# Design review: a nanobody against shikimate kinase

The target was shikimate kinase from Gammaproteobacteria.

Target sequence: MSRQNIILIGPMGSGKSTIGHIIAKKLGRDFRDSDHFIEERTGVDIARIFDVEGETGFRDRESKALKDLLGQNDQVIATGGGSVLRKENQALLRSRGYIVFLDTSVNQQLQRLHRDKKRPLLQTENPRLQLESLFKARHPIYLDLADLAVKTDRKLARKLASDIIGQLPQHLL

Starting nanobody, numbered sequentially rather than by an antibody scheme: QVQLVETGGGLVQPGGSLRLSCTASGFTVGDSRMTWYRQAPGKQRELVAVIEPVGNITNYTDSVRGRFTISRDNTKNMVYLQMNSLKPEDTAVYYCNVFGRTSWGQGTQVTVSS

Here is the predicted structure of the unmutated complex.
């Protein structure tokens, strides 16, 4: 019997891919990343999609990617930070998996993201204002969707993965 | 293709008001995180205001809070920046942009004379 998907949601800098990969390895599941899946399907990176098609075009591709990924079970899936914005995606995520929210503060996001020169938000003078606005808009949505919310600040990814596994329902193990 | 055209800049006295407009094409403003930035001569471009697609949530940099208002008209696919109580420090080229995009339009010059 295939196990329900484990779906990681949360903002950029929350460690979704790193933590998700560790969880998938420990539980013997496939790991999938929705942003990487979009890049594989399109043959271009996400930044190019935003430049050519705007946010609307990216969100359309993101919704299609989620439908395809969540058509299977027994996965650990890391999702993009904005994947929760559309109500159709919210409904799909709720119906197709156990949702773990990686709750990361703006301060922790800033610390982790200063190493990532590829992100457009960090190409401006005031990345804190950007992250605070995103937090204000998205954090209530993440909380509403989550089956399990985990604070990530000042914790190592391996420790967080172990803590999450310890809190999962038995049928997911 | 995404295009953003800024208009409405000009010369104004301190304490005056201006309304900037941003005409967008190639994407839907109502579904997108929209921003206003400004760049004074010799300085880095700085974020001024944000409007989120969810709930029309807005945020502002501290130096303009209470004086500037970002808004949008989804039927016209436009974004606005209402600037009140203008100060010489607000003198800059103003740009609008959409989340994720790394290129910039020509902007619109705002000059607040002392």
């Amino acid at each position: 019997m295939s196990r329900q998907n484990i779906i990681l949601i949360g903002p950029m800098g929350s460690g979704k891919s790193t933590i998700g990969h560790i969880i998938a390895k420990k539980l013997g599941r496939d790991f999938r990343d929705s942003d990487h899946f979009i890049e594989e399907r399109t043959g271009v990176d996400i930044a190019r999609i935003f430049d050519v098609e705007g946010e609307t075009g990216f969100r359309d591709r993101e919704s299609k990617a989620l439908k395809d990924l969540l058509g299977q079970n027994d996965q650990v899936i890391a999702t993009g930070g904005g994947s929760v914005l559309r109500k159709e995606n919210q409904a799909l995520l709720r119906s197709r998996g156990y949702i773990v929210f990686l709750d990361t503060s703006v301060n922790q996001q800033l610390q982790r993201l200063h190493r990532d020169k590829k992100r457009p938000l960090l190409q401006t003078e005031n990345p804190r204002l950007q992250l605070e606005s995103l937090f204000k808009a998205r954090h209530p949505i993440y909380l509403d969707l989550a089956d399990l919310a985990v604070k990530t600040d000042r914790k190592l990814a391996r420790k967080l993965a172990s803590d999450i596994i310890g809190q999962l329902p038995q049928h997911l193990l | 293709q995404v295009q953003l055209v800024e208009t409405g800049g000009g010369l104004v006295q301190p304490g005056g008001s201006l309304r900037l407009s941003c005409t967008a094409s190639g994407f839907t403003v109502g579904d997108s995180r929209m921003t206003w930035y400004r760049q004074a001569p010799g300085k880095q471009r700085e974020l001024v205001a944000v409007i989120e697609p969810v709930g029309n949530i807005t945020n502002y940099t501290d130096s303009v809070r209470g004086r500037f208002t970002i808004s949008r008209d989804n039927t016209k696919n436009m974004v606005y920046l209402q600037m009140n109580s203008l100060k010489p420090e607000d003198t800059a080229v103003y740009y609008c942009n959409v989340f994720g995009r790394t290129s910039w339009g020509q902007g619109t010059q705002v000059t607040v004379s002392s």

Every structure and effect described here came from computational prediction, and none was measured.

## p.Val50Gln

The first swap put glutamine at the binder's Val50, a CDR2 residue that rested against target Ser133. In this mutant, the predicted bond with the target was far weaker than in the starting design, which remained the reference, the best design so far and the base for the next swap. No reliable binding pose emerged. A longer, polar side chain may have fitted poorly in a space suited to compact valine.

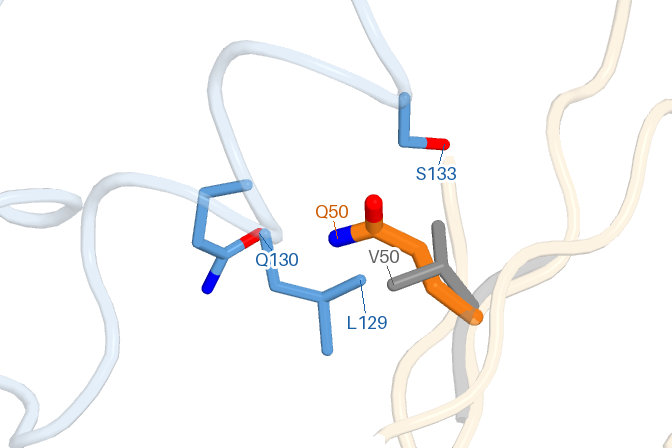
The p.Val50Gln mutant laid onto the earlier pose near target Leu129, Gln130 and Ser133, with the old side chain gray, the new one orange and target residues blue. The close-ups each come from a single predicted structure, whose polar contacts are dashed; the description keeps to bonds found in a majority of the models.

## p.Asp31Glu/p.Pro53Ser

In the binder, CDR1 Asp31 grazed target Glu55 and Thr56, while CDR2 Pro53 had no lasting contact. The double mutant was predicted to be a better binder and became the reference, carrying both swaps forward.

Glu31 formed a salt bridge with target Arg86, plausibly through the reach of its extra methylene, and Ser53 brushed target Glu55 and Leu85. Binder Glu52 gained contact with target Leu134, including a hydrogen bond to its backbone. Binder Val54 moved from target Ile141 to Ala137, and binder Val50 lost its packing against target Ser133. Removing proline may have let CDR2 settle differently, but neither swap was tested alone.

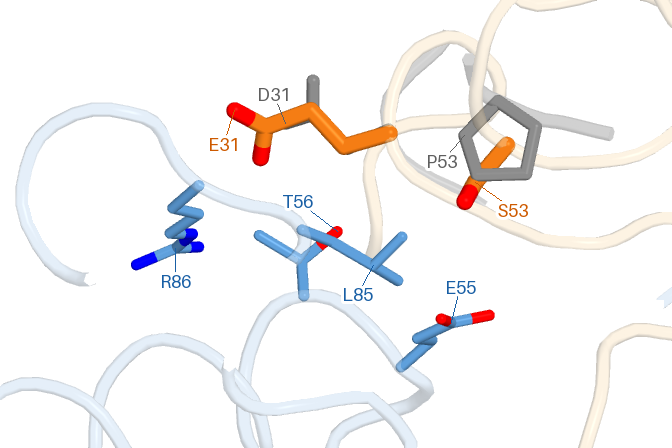
The p.Asp31Glu/p.Pro53Ser swaps with target Glu55, Thr56, Leu85 and Arg86.

## p.Ile57Pro/p.Val98Pro

Prolines replaced the binder's CDR2 Ile57, which lay against target Lys136 and Ala137, and CDR3 Val98, which skimmed target Glu55. Carrying both, the modelled complex appeared far less stable than the reference. It had no dependable pose. Proline restricts the backbone and removes its amide hydrogen, so either swap could have distorted the binding surface.

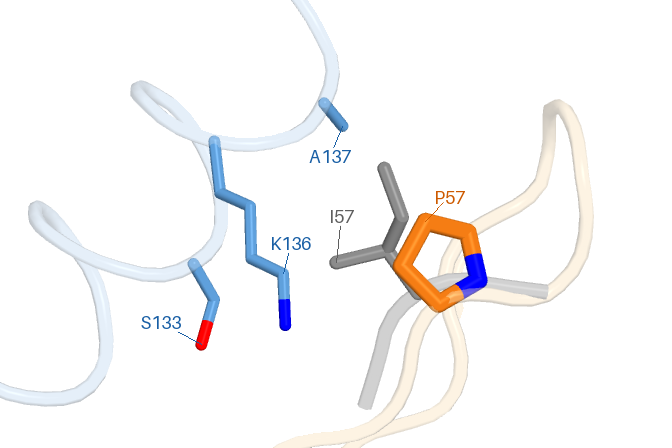
The p.Ile57Pro swap with target Ser133, Lys136 and Ala137.

## p.Phe27Leu

The binder's Phe27, in CDR1, made glancing contact with target Glu53, Gly54 and Thr56. With leucine there, predicted affinity decreased. Leu27 kept only a faint touch on Thr56, and binder Ser32 traded its packing against target Glu55 for a hydrogen bond to Thr56. The aromatic ring may have helped shape CDR1, a role that its light target contacts would understate.

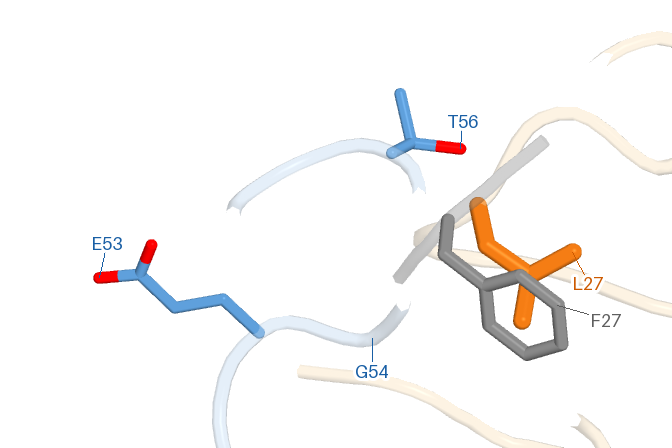
The p.Phe27Leu swap with target Glu53, Gly54 and Thr56.

## p.Ser32Lys

Lysine replaced the binder's Ser32, which sat in CDR1 against target Glu55. Benchmarked against the reference, the mutant ranked far lower for predicted binding and could not be placed reliably on the target. Although lysine complements glutamate in charge, this position probably lacked room for so long a side chain.

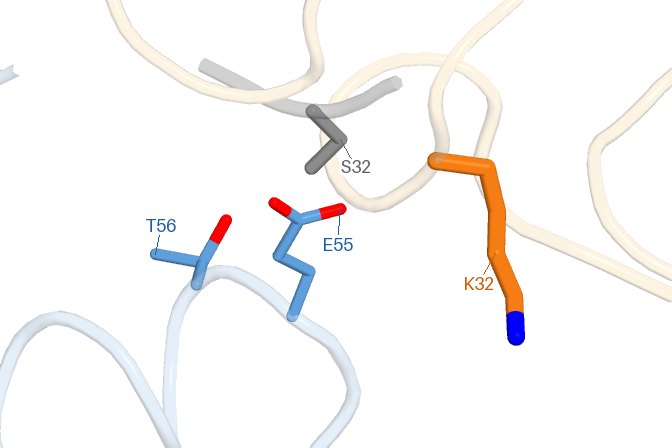
The p.Ser32Lys swap with target Glu55 and Thr56.

## p.Phe27Gly/p.Arg33Glu

Both swaps fell in the binder's CDR1. Phe27 lightly touched target Glu53, Gly54 and Thr56. Arg33 hydrogen-bonded through its backbone to target Glu55, bonded to the side chain and backbone of target Gln130, and leaned against Gln130 and Leu134. Predicted binding went down sharply, and no convincing pose remained. Glycine may have loosened the loop, or glutamate may have been repelled by target Glu55; their effects could not be separated.

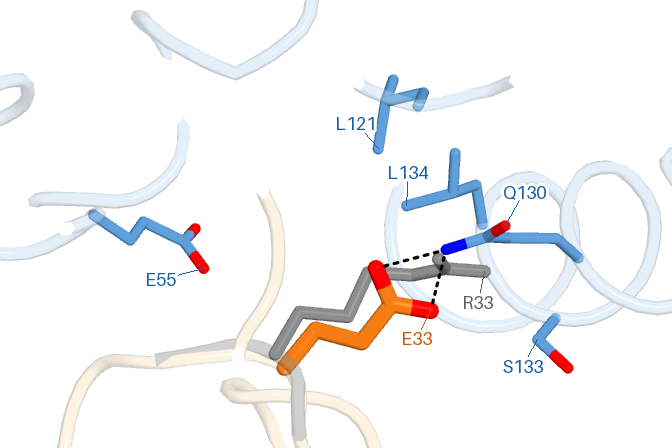
The p.Arg33Glu swap with target Glu55, Leu121, Gln130, Ser133 and Leu134.

## p.Thr58Gln/p.Phe99Lys

The binder's CDR2 Thr58 had no consistent target contact, whereas CDR3 Phe99 nestled against target Phe50 and Glu55. In this mutant, the computed association was far weaker than in the reference, with no trustworthy pose. Replacing an aromatic ring with a charge beside target Phe50 seemed the likelier cause, though the swap at binder position 58 could have contributed.

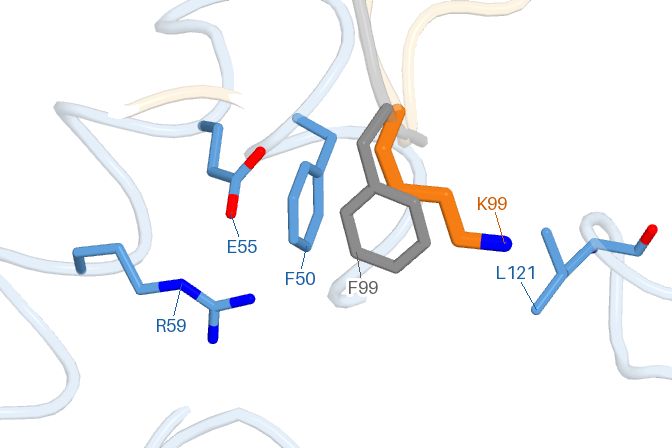
The p.Phe99Lys swap, with the mutant laid onto the earlier pose near target Phe50, Glu55, Arg59 and Leu121.

## p.Glu52Met/p.Gly100Ser

The binder's CDR2 Glu52 hydrogen-bonded to target Ser133 and the backbone of Leu134, lying against both and Ala137. Its CDR3 Gly100 grazed target Ala47, Phe50 and Asp51. The mutant was predicted to be a far worse binder than the reference. It adopted another pose, with Met52 against target Gly43 and Val44 and Ser100 lacking a regular partner. Methionine cannot reproduce a carboxylate's hydrogen bonds, which may have released CDR2, although the loss of glycine could also have altered CDR3.

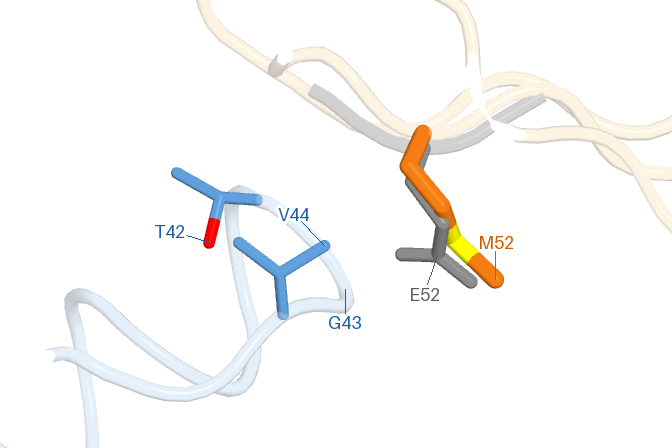
The p.Glu52Met swap, with the old binder laid onto the new pose near target Thr42, Gly43 and Val44.

## p.Gly26Ser/p.Glu52Phe

This mutant altered the binder's CDR1 Gly26, which brushed target Glu53, and Glu52, its polar link to target Ser133 and Leu134. With these swaps, the predicted complex looked much less stable than the reference and had no well-defined arrangement. Phenylalanine, like methionine, removed the carboxylate, and its bulk may have crowded the target helix. A cost from Ser26 could not be excluded.

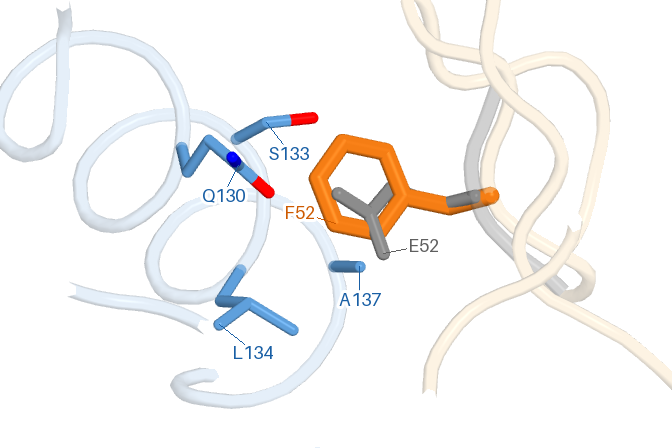
The p.Glu52Phe swap, with the mutant laid onto the earlier pose near target Gln130, Ser133, Leu134 and Ala137.

## p.Gly26Pro

Here the only swap was at binder Gly26, with its marginal contact to target Glu53. With proline in its place, expected affinity fell steeply. Pro26 made no persistent target contact, but so small a contact change did not explain the drop. CDR1 may have needed a backbone conformation open to glycine and closed to proline.

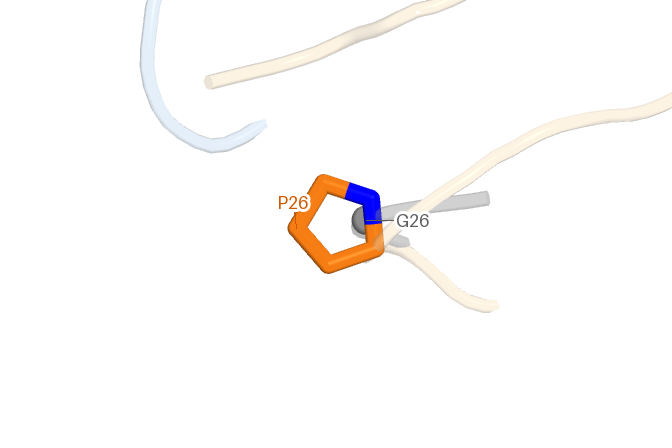
The p.Gly26Pro swap, with no target residue near enough to be drawn.

## p.Ser103His

Histidine replaced the binder's Ser103, a CDR3 residue in light contact with target Asp51. Set against the reference, this mutant ranked much lower for computed binding. His103 found no stable partner. Binder Val2, Thr28 and Ser32 lost interactions with target Glu53, Thr56 and Glu55, respectively, while binder Thr58 gained a backbone hydrogen bond to target Lys136 and binder Asn59 met target Ser133. The larger side chain may have tipped the nanobody toward its CDR2 side.

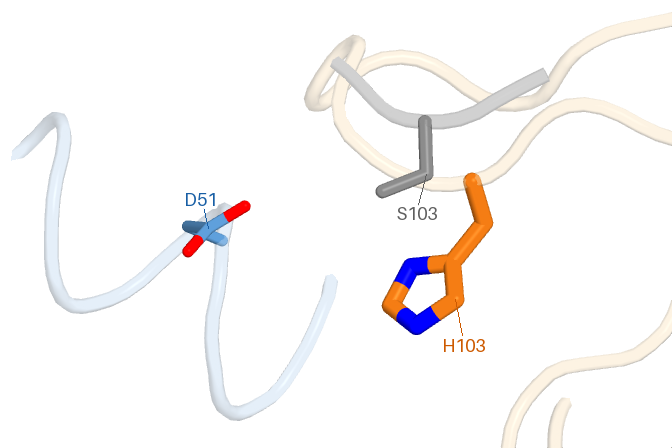
The p.Ser103His swap, with the old binder laid onto the new pose near target Asp51.

## p.Glu52Ala

This swap shortened binder Glu52, which had hydrogen-bonded to target Ser133 and Leu134 and touched Ala137. Modelled binding went far down, leaving no credible pose. Unlike the earlier paired swaps, this one isolated position 52. Alanine, methionine and phenylalanine differ widely in size but all lack the carboxylate, suggesting that its hydrogen bonds mattered.

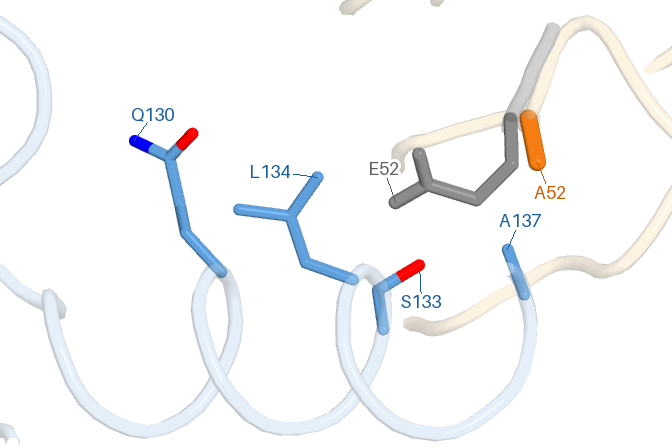
The p.Glu52Ala mutant laid onto the earlier pose near target Gln130, Ser133, Leu134 and Ala137.

## p.Thr102Ser/p.Ser103Tyr

In the binder's CDR3, Thr102 hydrogen-bonded to target Asp51 through both backbone and side chain, and Ser103 just reached the same residue. The mutant's predicted hold on the target was far weaker than that of the reference.

Ser102 kept only the backbone bond, and Tyr103 had no sustained contact. Binder Val2 left target Glu53, binder Thr28 lost its bond to target Thr56, and binder Glu31 lost its salt bridge to target Arg86. New hydrogen bonds from binder Glu31 and Ser53 to target Thr56 and Glu55, respectively, apparently did not compensate.

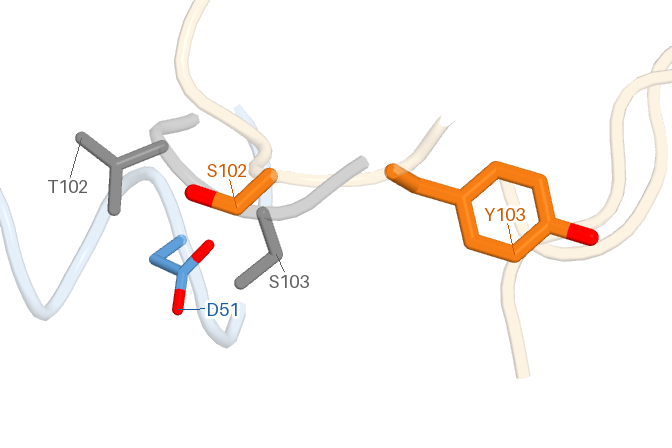
The p.Thr102Ser/p.Ser103Tyr swaps with target Asp51.

## p.Ser103Tyr

Tyrosine again replaced binder Ser103 beside target Asp51, this time with Thr102 intact. The mutant was predicted to be a much poorer binder than the reference. Tyr103 had no regular partner, and the same Val2, Thr28 and Glu31 interactions disappeared. Binder Arg65 also approached the like-charged target Lys136. Tyrosine alone was therefore enough for a large loss, and together with histidine it suggested that position 103 had little room for a ring.

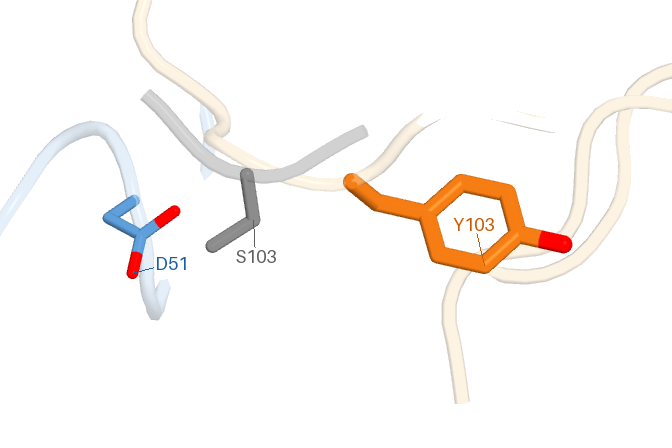
The p.Ser103Tyr swap with target Asp51.

## p.Arg33Gln

Glutamine replaced the binder's CDR1 Arg33, which hydrogen-bonded to target Glu55 and Gln130 and lay along Gln130 and Leu134. Carrying this swap, the modelled complex appeared far more stable, and the mutant became the reference.

Gln33 kept the backbone bond to Glu55 and a hydrogen bond to Gln130, giving up arginine's other contacts. In the binder's framework, Tyr37 switched its hydrogen bond from target Gln130 to Gln123 and settled against that residue, Val2 gained contact with target Val52, and Glu46 was no longer near the like-charged target Glu125. A shorter, neutral side chain probably let the surrounding surfaces fit better. Neutrality might also explain the contrast with similarly sized glutamate, although that swap had been paired with p.Phe27Gly.

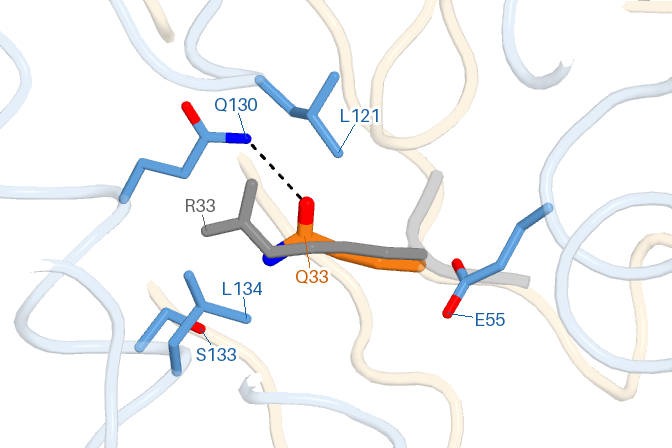
The p.Arg33Gln swap with target Glu55, Leu121, Gln130, Ser133 and Leu134.

## p.Val50Pro

In the new reference, the binder's CDR2 Val50 rested against target Ser133. With proline there, predicted affinity decreased. The pose changed, bringing Pro50 against target Lys136 and Ala137. Given the earlier glutamine result, this position seemed to suit a compact nonpolar residue without proline's backbone constraint.

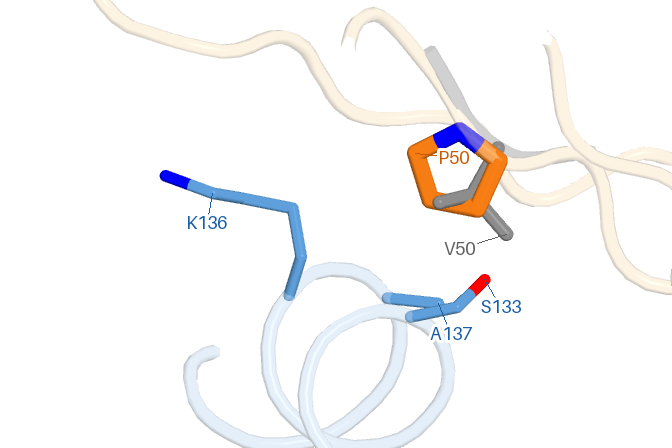
The p.Val50Pro swap, with the old binder laid onto the new pose near target Ser133, Lys136 and Ala137.

## p.Phe99Asn

Asparagine replaced the binder's CDR3 Phe99, by now surrounded by target Met12, Phe50, Glu55, Leu121 and Leu134. Compared with the reference, the mutant ranked far lower for predicted binding. Asn99 touched and hydrogen-bonded to Glu55 but lost the nonpolar partners. Binder Val2 also lost contact with target Val52, and binder Tyr37 its bond to target Gln123. Like lysine before it, asparagine was probably a poor substitute for a ring in this largely hydrophobic pocket.

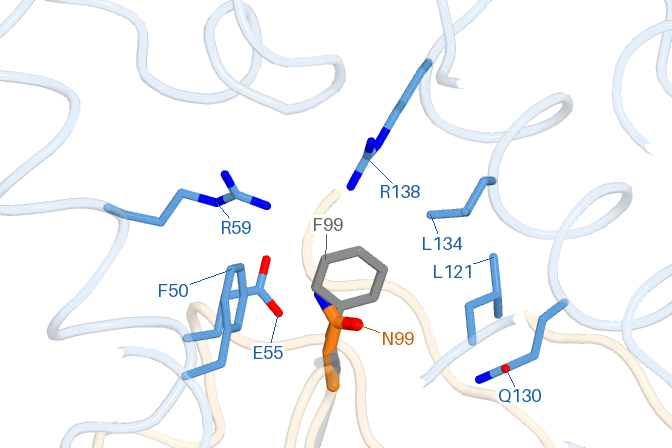
The p.Phe99Asn swap with target residues including Phe50, Glu55, Leu121 and Leu134.

## p.Arg101His

The binder's CDR3 Arg101 lay against target Asp51 and hydrogen-bonded through its backbone to target Gln123. With histidine, computed binding went down. The nanobody took a different pose, in which His101 only grazed target Gln130. Arginine's length and positive charge may have helped hold CDR3 beside the acidic Asp51.

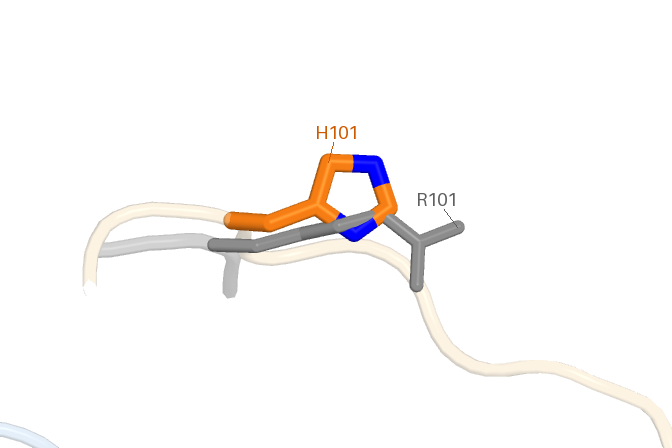
The p.Arg101His swap, with the old binder laid onto the new pose and no target residue near enough to be drawn.

## The design and its interface

The best design overall was p.Asp31Glu/p.Arg33Gln/p.Pro53Ser. It ranked far above the start for predicted binding, and its interface was modelled with confidence.

Its sequence: QVQLVETGGGLVQPGGSLRLSCTASGFTVGESQMTWYRQAPGKQRELVAVIESVGNITNYTDSVRGRFTISRDNTKNMVYLQMNSLKPEDTAVYYCNVFGRTSWGQGTQVTVSS

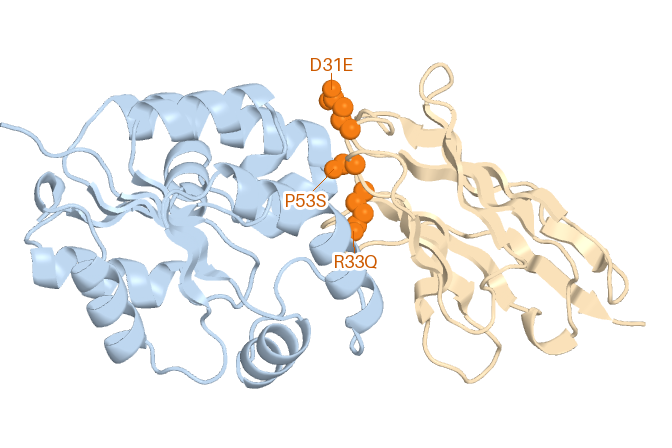
The whole final complex, with the target pale blue, the binder pale orange and side chains that differ from the start as orange spheres.

The predictions favored a binder that spanned the target's Phe50 to Thr56 stretch, the loop around Gln123 and the helix from Leu129 to Ala137. The clearest side-chain preferences in the binder were aromatic Phe99 for the hydrophobic pocket, the Glu52 carboxylate for hydrogen bonds to target Ser133 and Leu134, and neutral, polar Gln33 between target Glu55 and Gln130. Binder Glu31 and Ser53 were favored as a pair, though the final interface showed Glu31 against target Thr56, without the earlier salt bridge.

Around these, the predictions favored keeping binder Arg101, Thr102 and a small Ser103 against target Asp51, with framework Tyr37 and Trp104 against target Gln123. Compact Val50 and nonpolar Ile57 lined the binder's contact with the helix, while CDR1 did best with flexible Gly26, aromatic Phe27 and small Ser32. The changes to avoid were new prolines in the binding loops, bulky side chains at binder positions 32 and 103, polar ones at 99 and nonpolar ones at 52.